# Fitting a minibinder to a helix-turn-helix protein

The target is a helix-turn-helix domain protein from Enterobacterales. Its site is a largely nonpolar helical surface, bordered by charged side chains and a loop near the N-terminus.

Target sequence: MEIINKYNLGTMNERDEVFFLALGVRIAEARKSKGLTQRKLAEMLGIAQQTLAHYEVARLKLSASFLPELSRILDCTIDELLGMEEKKESSLQYK

Starting binder: QESLLERVLKLLSKLSKAIRAYGSGDKKEIIAALKEFAESFDEEVRKKFYEIIDDFKAGKISLEELRSNLRSLIVSYVLEEEEEN

Backbone model:
Amino acid sequence: MEIINKYNLGTMNERDEVFFLALGVRIAEARKSKGLTQRKLAEMLGIAQQTLAHYEVARLKLSASFLPELSRILDCTIDELLGMEEKKESSLQYK
Amino acid sequence: QESLLERVLKLLSKLSKAIRAYGSGDKKEIIAALKEFAESFDEEVRKKFYEIIDDFKAGKISLEELRSNLRSLIVSYVLEEEEEN
């Protein structure tokens, strides 16, 4: 458990990093598809533009409390934001 | 054709390989690999890359902070290349 524990294998830390990274990128993609700037989306969420920018690059971990509002504003399901869409994942994996 | 997430993950995989190839034991080897990787970016992004590498070289940030800061820089680069305002 030596080396693996020392990294916390990136298995736990790496999983969190990938999770929030993918979430932030999906938020950025959905925001762009709606024609919204970071400034505008941040205003709609009641946060600073810089805070939203940090969420989109996963420099900050997004609070789950924002997911319902993001889902409504961006016109996506929470499952889409979290990458829990079953059909699309299968198609991508097959490629 | 390639999604933003796929581009991000591809670049982050290259970052991880650059750091992992030499373990975390020899700063000089890690720094050299990261500088070589930084050459794949435009001048503005590369300058920021070097600033973070220099902080690591000077001992101002840990290896984990180096990885985190470069990761955020890369993600930001990919998102901004889409002409995000």

The 85-residue binder meets the target through helices 1 and 4. Every structure and binding change here is a computational prediction, not an observation. Each variant edits the running best and is compared with it.

## The two contact helices

Q: L5W+R71K+E82I spans both helices. L5 rests on the target's A22 and V25, R71 grazes its E17, L21, V57 and A58, and E82 meets its K32. What happens to affinity?

A: Predicted affinity falls. No reliable pose emerges, so contacts cannot tell us which edit is responsible.

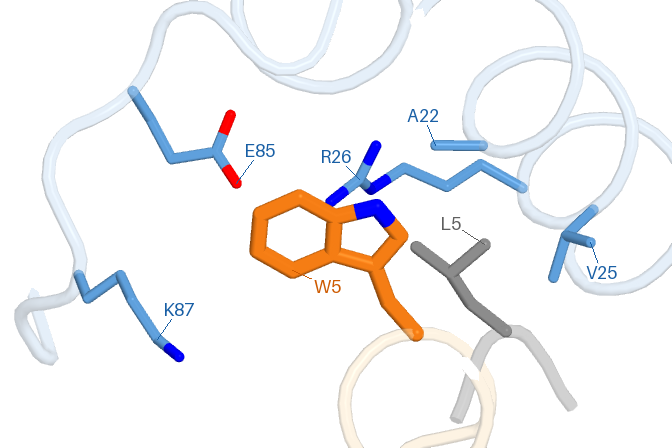
L5W beside the target's A22, V25 and R26, with the old side chain gray, the new one orange and target residues blue. These views use one predicted model apiece and draw its polar contacts as dashes; the text counts only contacts that most of the models share.

Q: R71V replaces that same grazing arginine in helix 4. Would dropping this variant mean missing a better binder?

A: Yes, it is predicted to bind better and becomes the running best. The pose shifts, and V71 just brushes the target's L21. A small nonpolar group probably suits that greasy neighbor better than a long charged one.

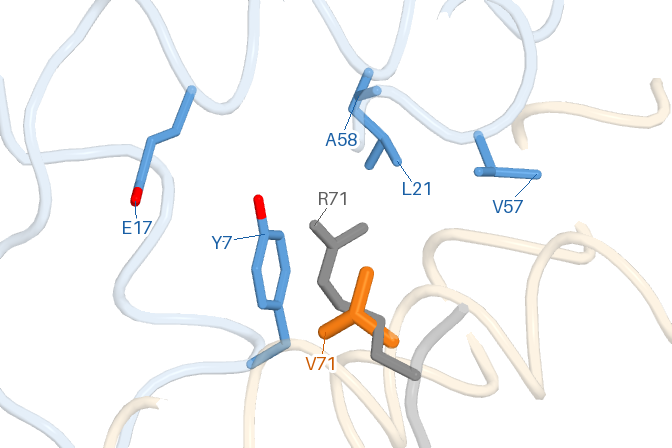
R71V with the target's E17, L21, V57 and A58.

Q: In L12A+L63A+N69F, the original leucines touch the target's L21 and L9 respectively, and N69 hydrogen-bonds to its R59. Is the variant less effective?

A: Yes, far less, by prediction, with no dependable pose. Losing two leucines and a hydrogen bond offers several possible causes.

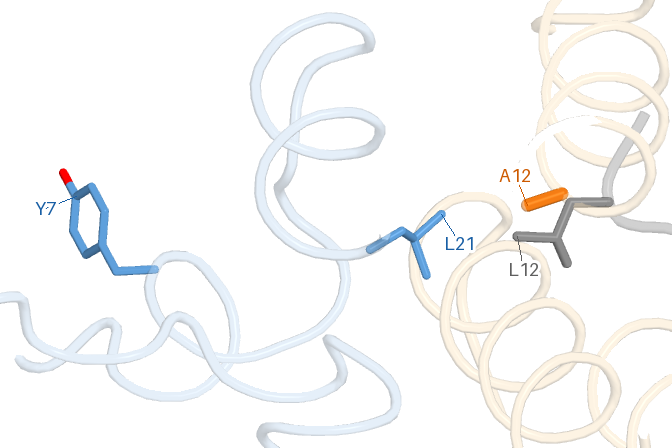
L12A with the target's Y7 and L21.

Q: L5T changes only the helix 1 leucine lying against the target's A22 and V25. What does it do to binding?

A: It greatly weakens predicted binding, and the model cannot place the binder confidently. Threonine is shorter, more polar and less comfortable in a helix, so it likely covers this patch poorly.

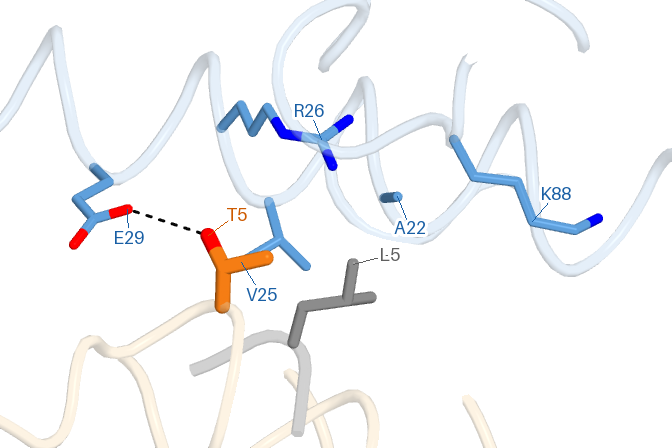
L5T with the target's A22, V25 and R26.

Q: L12E+V71M alters two residues by the target's L21, which L12 presses against and V71 skims. Gain, loss, or wash?

A: A predicted loss. In a shifted pose, both new residues touch L21, E12 also reaches the target's V18, and binder R20 forms a salt bridge with target E14. Placing a carboxylate against nonpolar side chains may outweigh those additions.

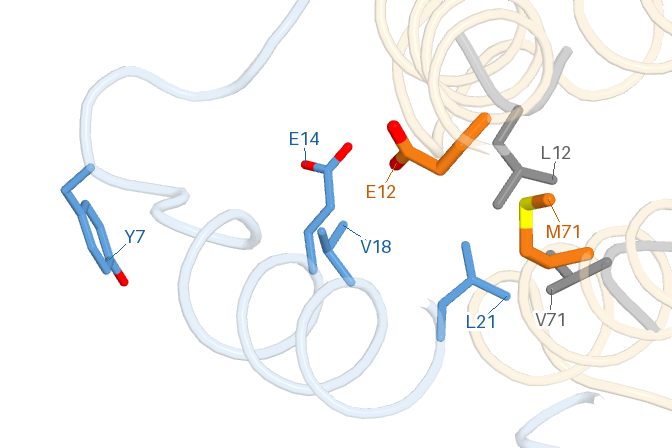
L12E+V71M with the target's V18 and L21.

## Helix 1 and the target's N-terminal region

Q: S16Y enlarges a serine that only grazes L9 and G10 in the target's loop. What happens to affinity?

A: Computed affinity falls. Y16 lies against the target's L9 and E14 and hydrogen-bonds to its E17, while binder R20 pairs with E14. The pose shifts too, so the ring may gain its contacts at the expense of overall fit.

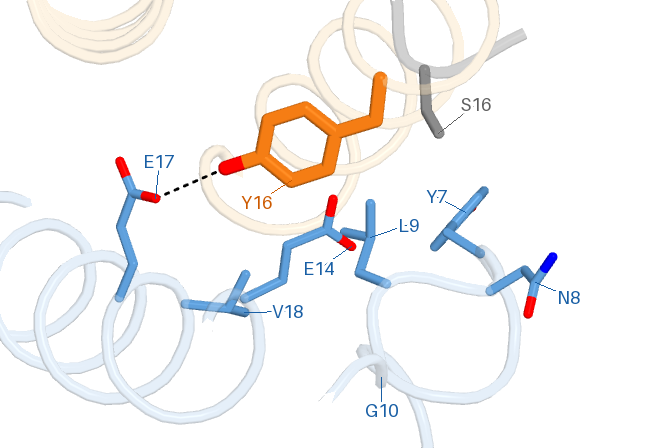
S16Y with the target's L9, G10, E14 and E17.

Q: L12D swaps the leucine on the target's L21 for a short acid. Would skipping it mean missing a better binder?

A: No, predicted binding declines sharply, with no trustworthy pose. Aspartate probably brings charge to a nonpolar surface, and it also forms helices poorly.

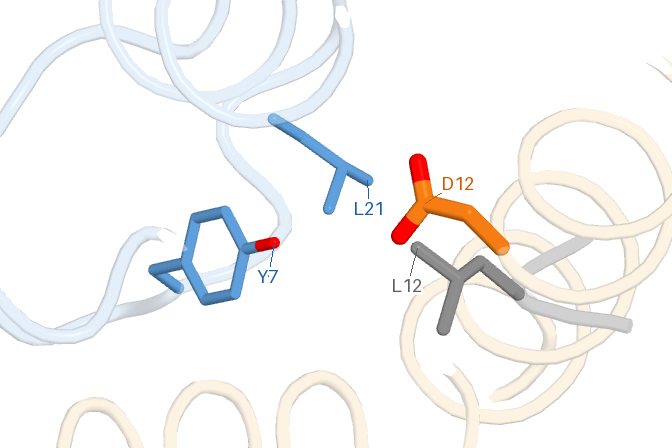
L12D with the target's Y7 and L21.

## Around the target's A22 to K32 stretch

Q: L79I reshapes a helix 4 residue that touches the target's A28 and makes a backbone hydrogen bond with its K32. Is the binder less effective?

A: No, it is predicted to be more effective, and the edit stays. I79 keeps both contacts and adds the target's E56, while binder S16 and R67 settle against target T11. Branching nearer the backbone may seat the helix better.

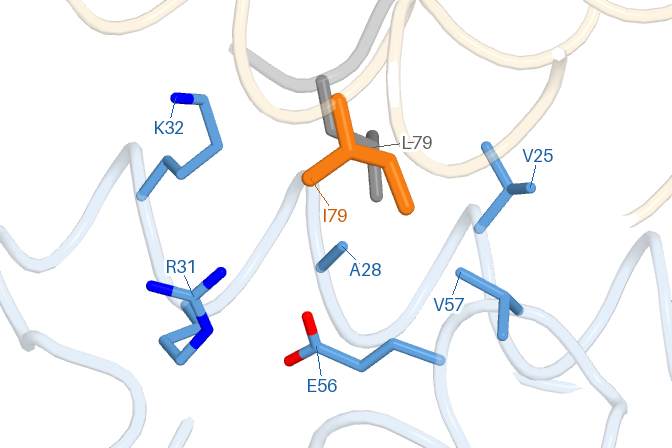
L79I with the target's A28, K32 and E56.

Q: L5M+S13G edits helix 1, where L5 covers the target's A22 and V25 and S13 hydrogen-bonds to its Y7 backbone. What does this do to binding?

A: It weakens modelled binding. M5 additionally reaches the target's R26, but G13 holds no steady contact. The pose shifts, and binder K10, L12 and S16 lose contacts. Glycine may loosen the helix, though the two edits cannot be separated.

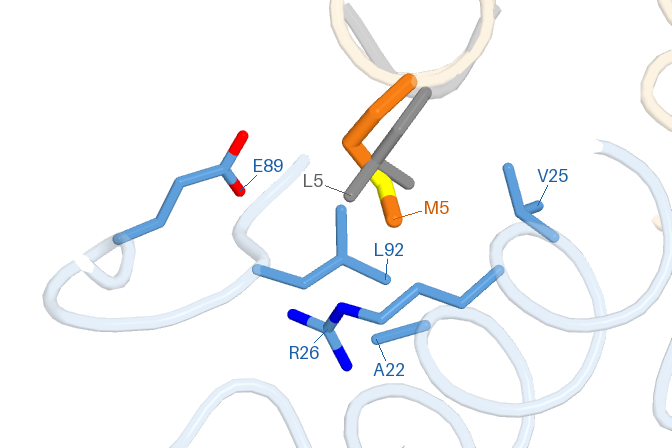
L5M with the target's A22, V25 and R26, the old binder laid onto the new pose.

Q: S3F puts a ring in the binder's opening loop, where serine hardly touches the target's E29. Gain, loss, or wash?

A: A predicted wash, so the running best stands. F3 also only skims E29, suggesting the ring finds little to bury itself against.

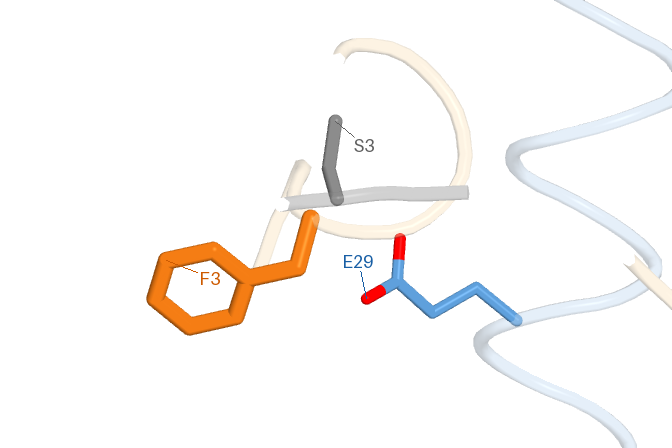
S3F with the target's E29.

Q: In S3T+I52V+E82S, the original S3 brushes the target's E29, I52 in helix 3 has no steady target contact, and E82 now only grazes its K32. What happens to affinity?

A: Predicted affinity rises, and all three edits carry forward. S82 sits against K32, although binder L4 and I79 lose contacts with that lysine. T3 and V52 interact much as their predecessors did, and the contacts do not clearly explain the gain.

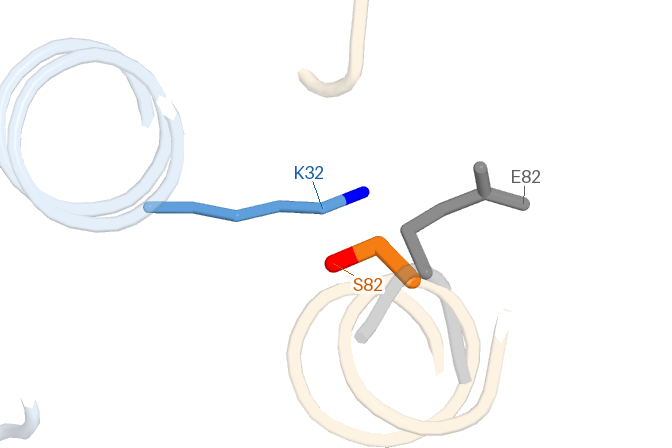
E82S with the target's K32.

## The target's Y7, L21 and V57

Q: K10A+L12K replaces helix 1 residues resting on the target's Y7 and L21, respectively. Would leaving it out mean missing a better binder?

A: No, expected binding drops steeply. K12 still touches L21 and forms a salt bridge with the target's E17, but A10 loses Y7. The pose shifts, adding helix 4 contacts while binder V8 and L9 lose theirs. The salt bridge apparently cannot offset the disturbance along helix 1.

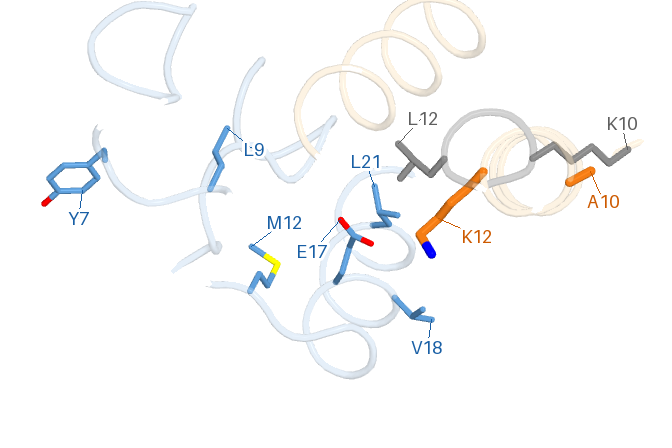
K10A+L12K with the target's Y7, E17 and L21.

Q: K10Q+V75A changes the lysine on the target's Y7 and a helix 4 valine touching its L21 and V57. Does it make the binder less effective?

A: No, more effective in the model, making it the running best. Q10 keeps Y7 and A75 keeps only V57, while binder S72 gains packing and a hydrogen bond to the V57 backbone. Alanine may let helix 4 approach more closely, but neither edit is tested alone.

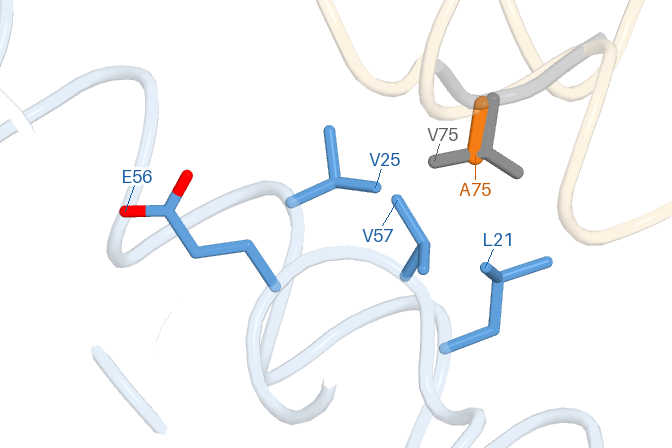
V75A with the target's L21 and V57.

## The edges of the interface

Q: In L4M+N69S+E83D, the original L4 touches the target's E29 and makes a backbone hydrogen bond with it, N69 now lacks a steady contact, and E83 forms a salt bridge with its R31. What does the variant do to binding?

A: It greatly weakens predicted binding. M4 adds the target's V25 and K32, D83 switches to K32, and S69 stays unengaged. Binder S13, S16 and R20 lose hydrogen bonds to the target's Y7, T11 and N8, which plausibly costs more than the new packing earns.

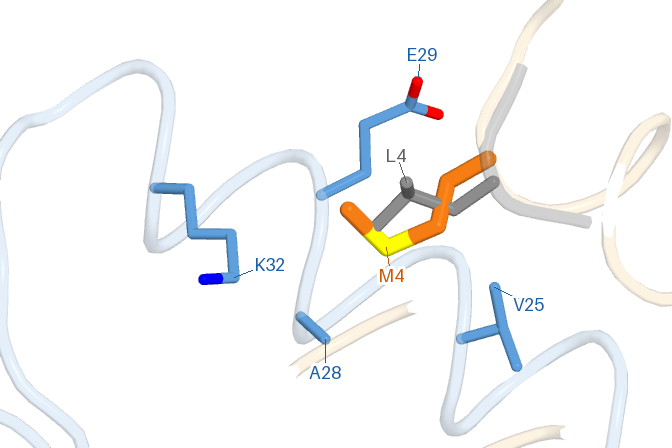
L4M with the target's V25, E29 and K32.

Q: L4M+S16Y+S76E replaces L4 on the target's E29, S16, now hydrogen-bonded to its T11, and S76, which skims its V57. Gain, loss, or wash?

A: A large predicted loss. M4 again spreads its contacts, but Y16 has no steady partner, E76 only grazes the target's V57 and R59, and binder S82 leaves K32. Losing the T11 bond is one likely contributor.

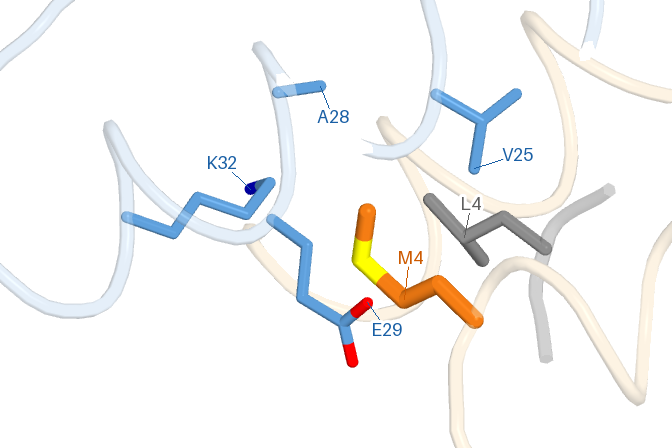
L4M with the target's V25, A28, E29 and K32.

Q: S16Y+K47N+E83D changes the binder's partners for target T11 and R31, plus K47 in helix 3, which has no steady target contact. What happens to affinity?

A: Computed affinity falls sharply. Y16 trades T11 for the target's L9, E14 and E17, D83 moves to its K32, and N47 stays unengaged. Extra contacts appear elsewhere, yet tyrosine again seems a poor substitute for the small serine.

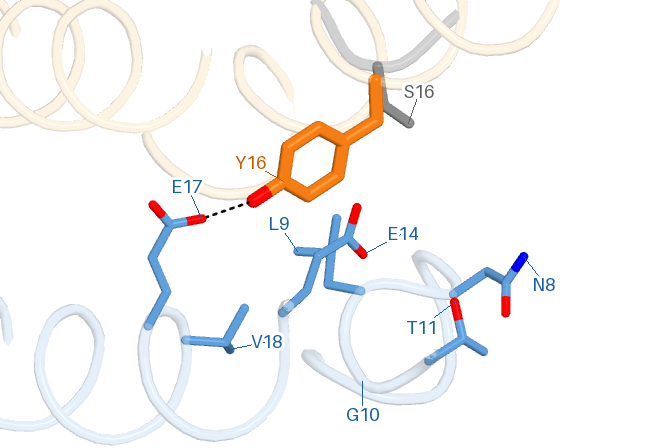
S16Y with the target's L9, T11, E14 and E17.

Q: S82D adds a charge where helix 4's serine meets the target's K32. Would dropping it mean missing a better binder?

A: No, predicted binding declines. D82 forms a salt bridge with K32, and binder I79 regains its hydrogen bond there. However, binder L9 and S13 lose their hold on the target's I3 and Y7, so tightening one end may loosen the other.

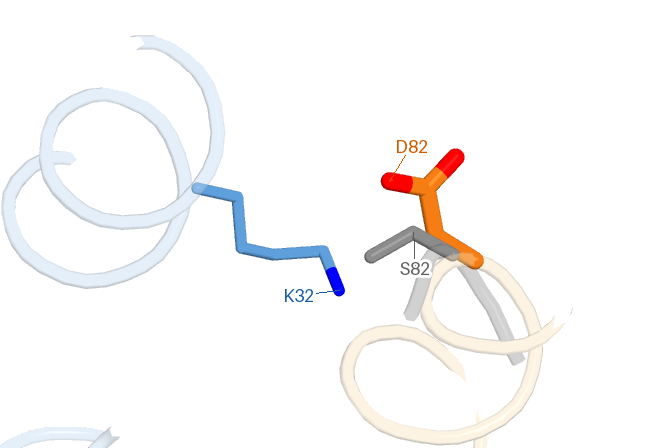
S82D with the target's K32.

## What this target wants

The overall best carries S3T+K10Q+I52V+R71V+V75A+L79I+E82S. It is predicted to bind far better than the start, with a confidently modelled interface.

Final binder: QETLLERVLQLLSKLSKAIRAYGSGDKKEIIAALKEFAESFDEEVRKKFYEVIDDFKAGKISLEELRSNLVSLIASYVIEESEEN

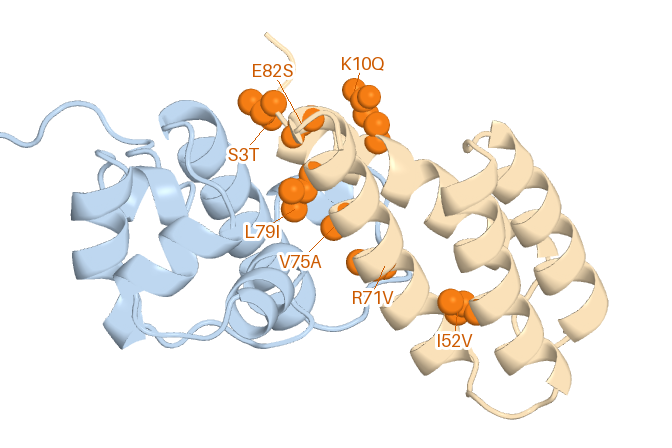
The final complex, with the target pale blue, the binder pale orange and side chains that differ from the start as orange spheres.

The predictions favor modest nonpolar side chains across the center: binder L5 on the target's A22 and V25, V71 on its L21, and I79 on its A28 and E56. They also favor keeping binder L12, although it lacks a steady contact in the final model. A75 and S82 suit helix 4, but each arrives with other edits.

Around that center, the preferred design uses polar side chains to hold the target's backbone: binder S13 to Y7, R20 to N8, R67 to T11 and S72 to V57. Binder S16 also hydrogen-bonds to T11, L9 and Q10 cover the target's Y7, and R67 and E83 pair with its E17 and R31.

The predictions argue against threonine at binder position 5, charge at 12, tyrosine at 16 and aspartate at 82. L4M and E83D are suspect, though never isolated. Above all, they favor keeping both ends of the interface seated over adding one more salt bridge or a bigger side chain.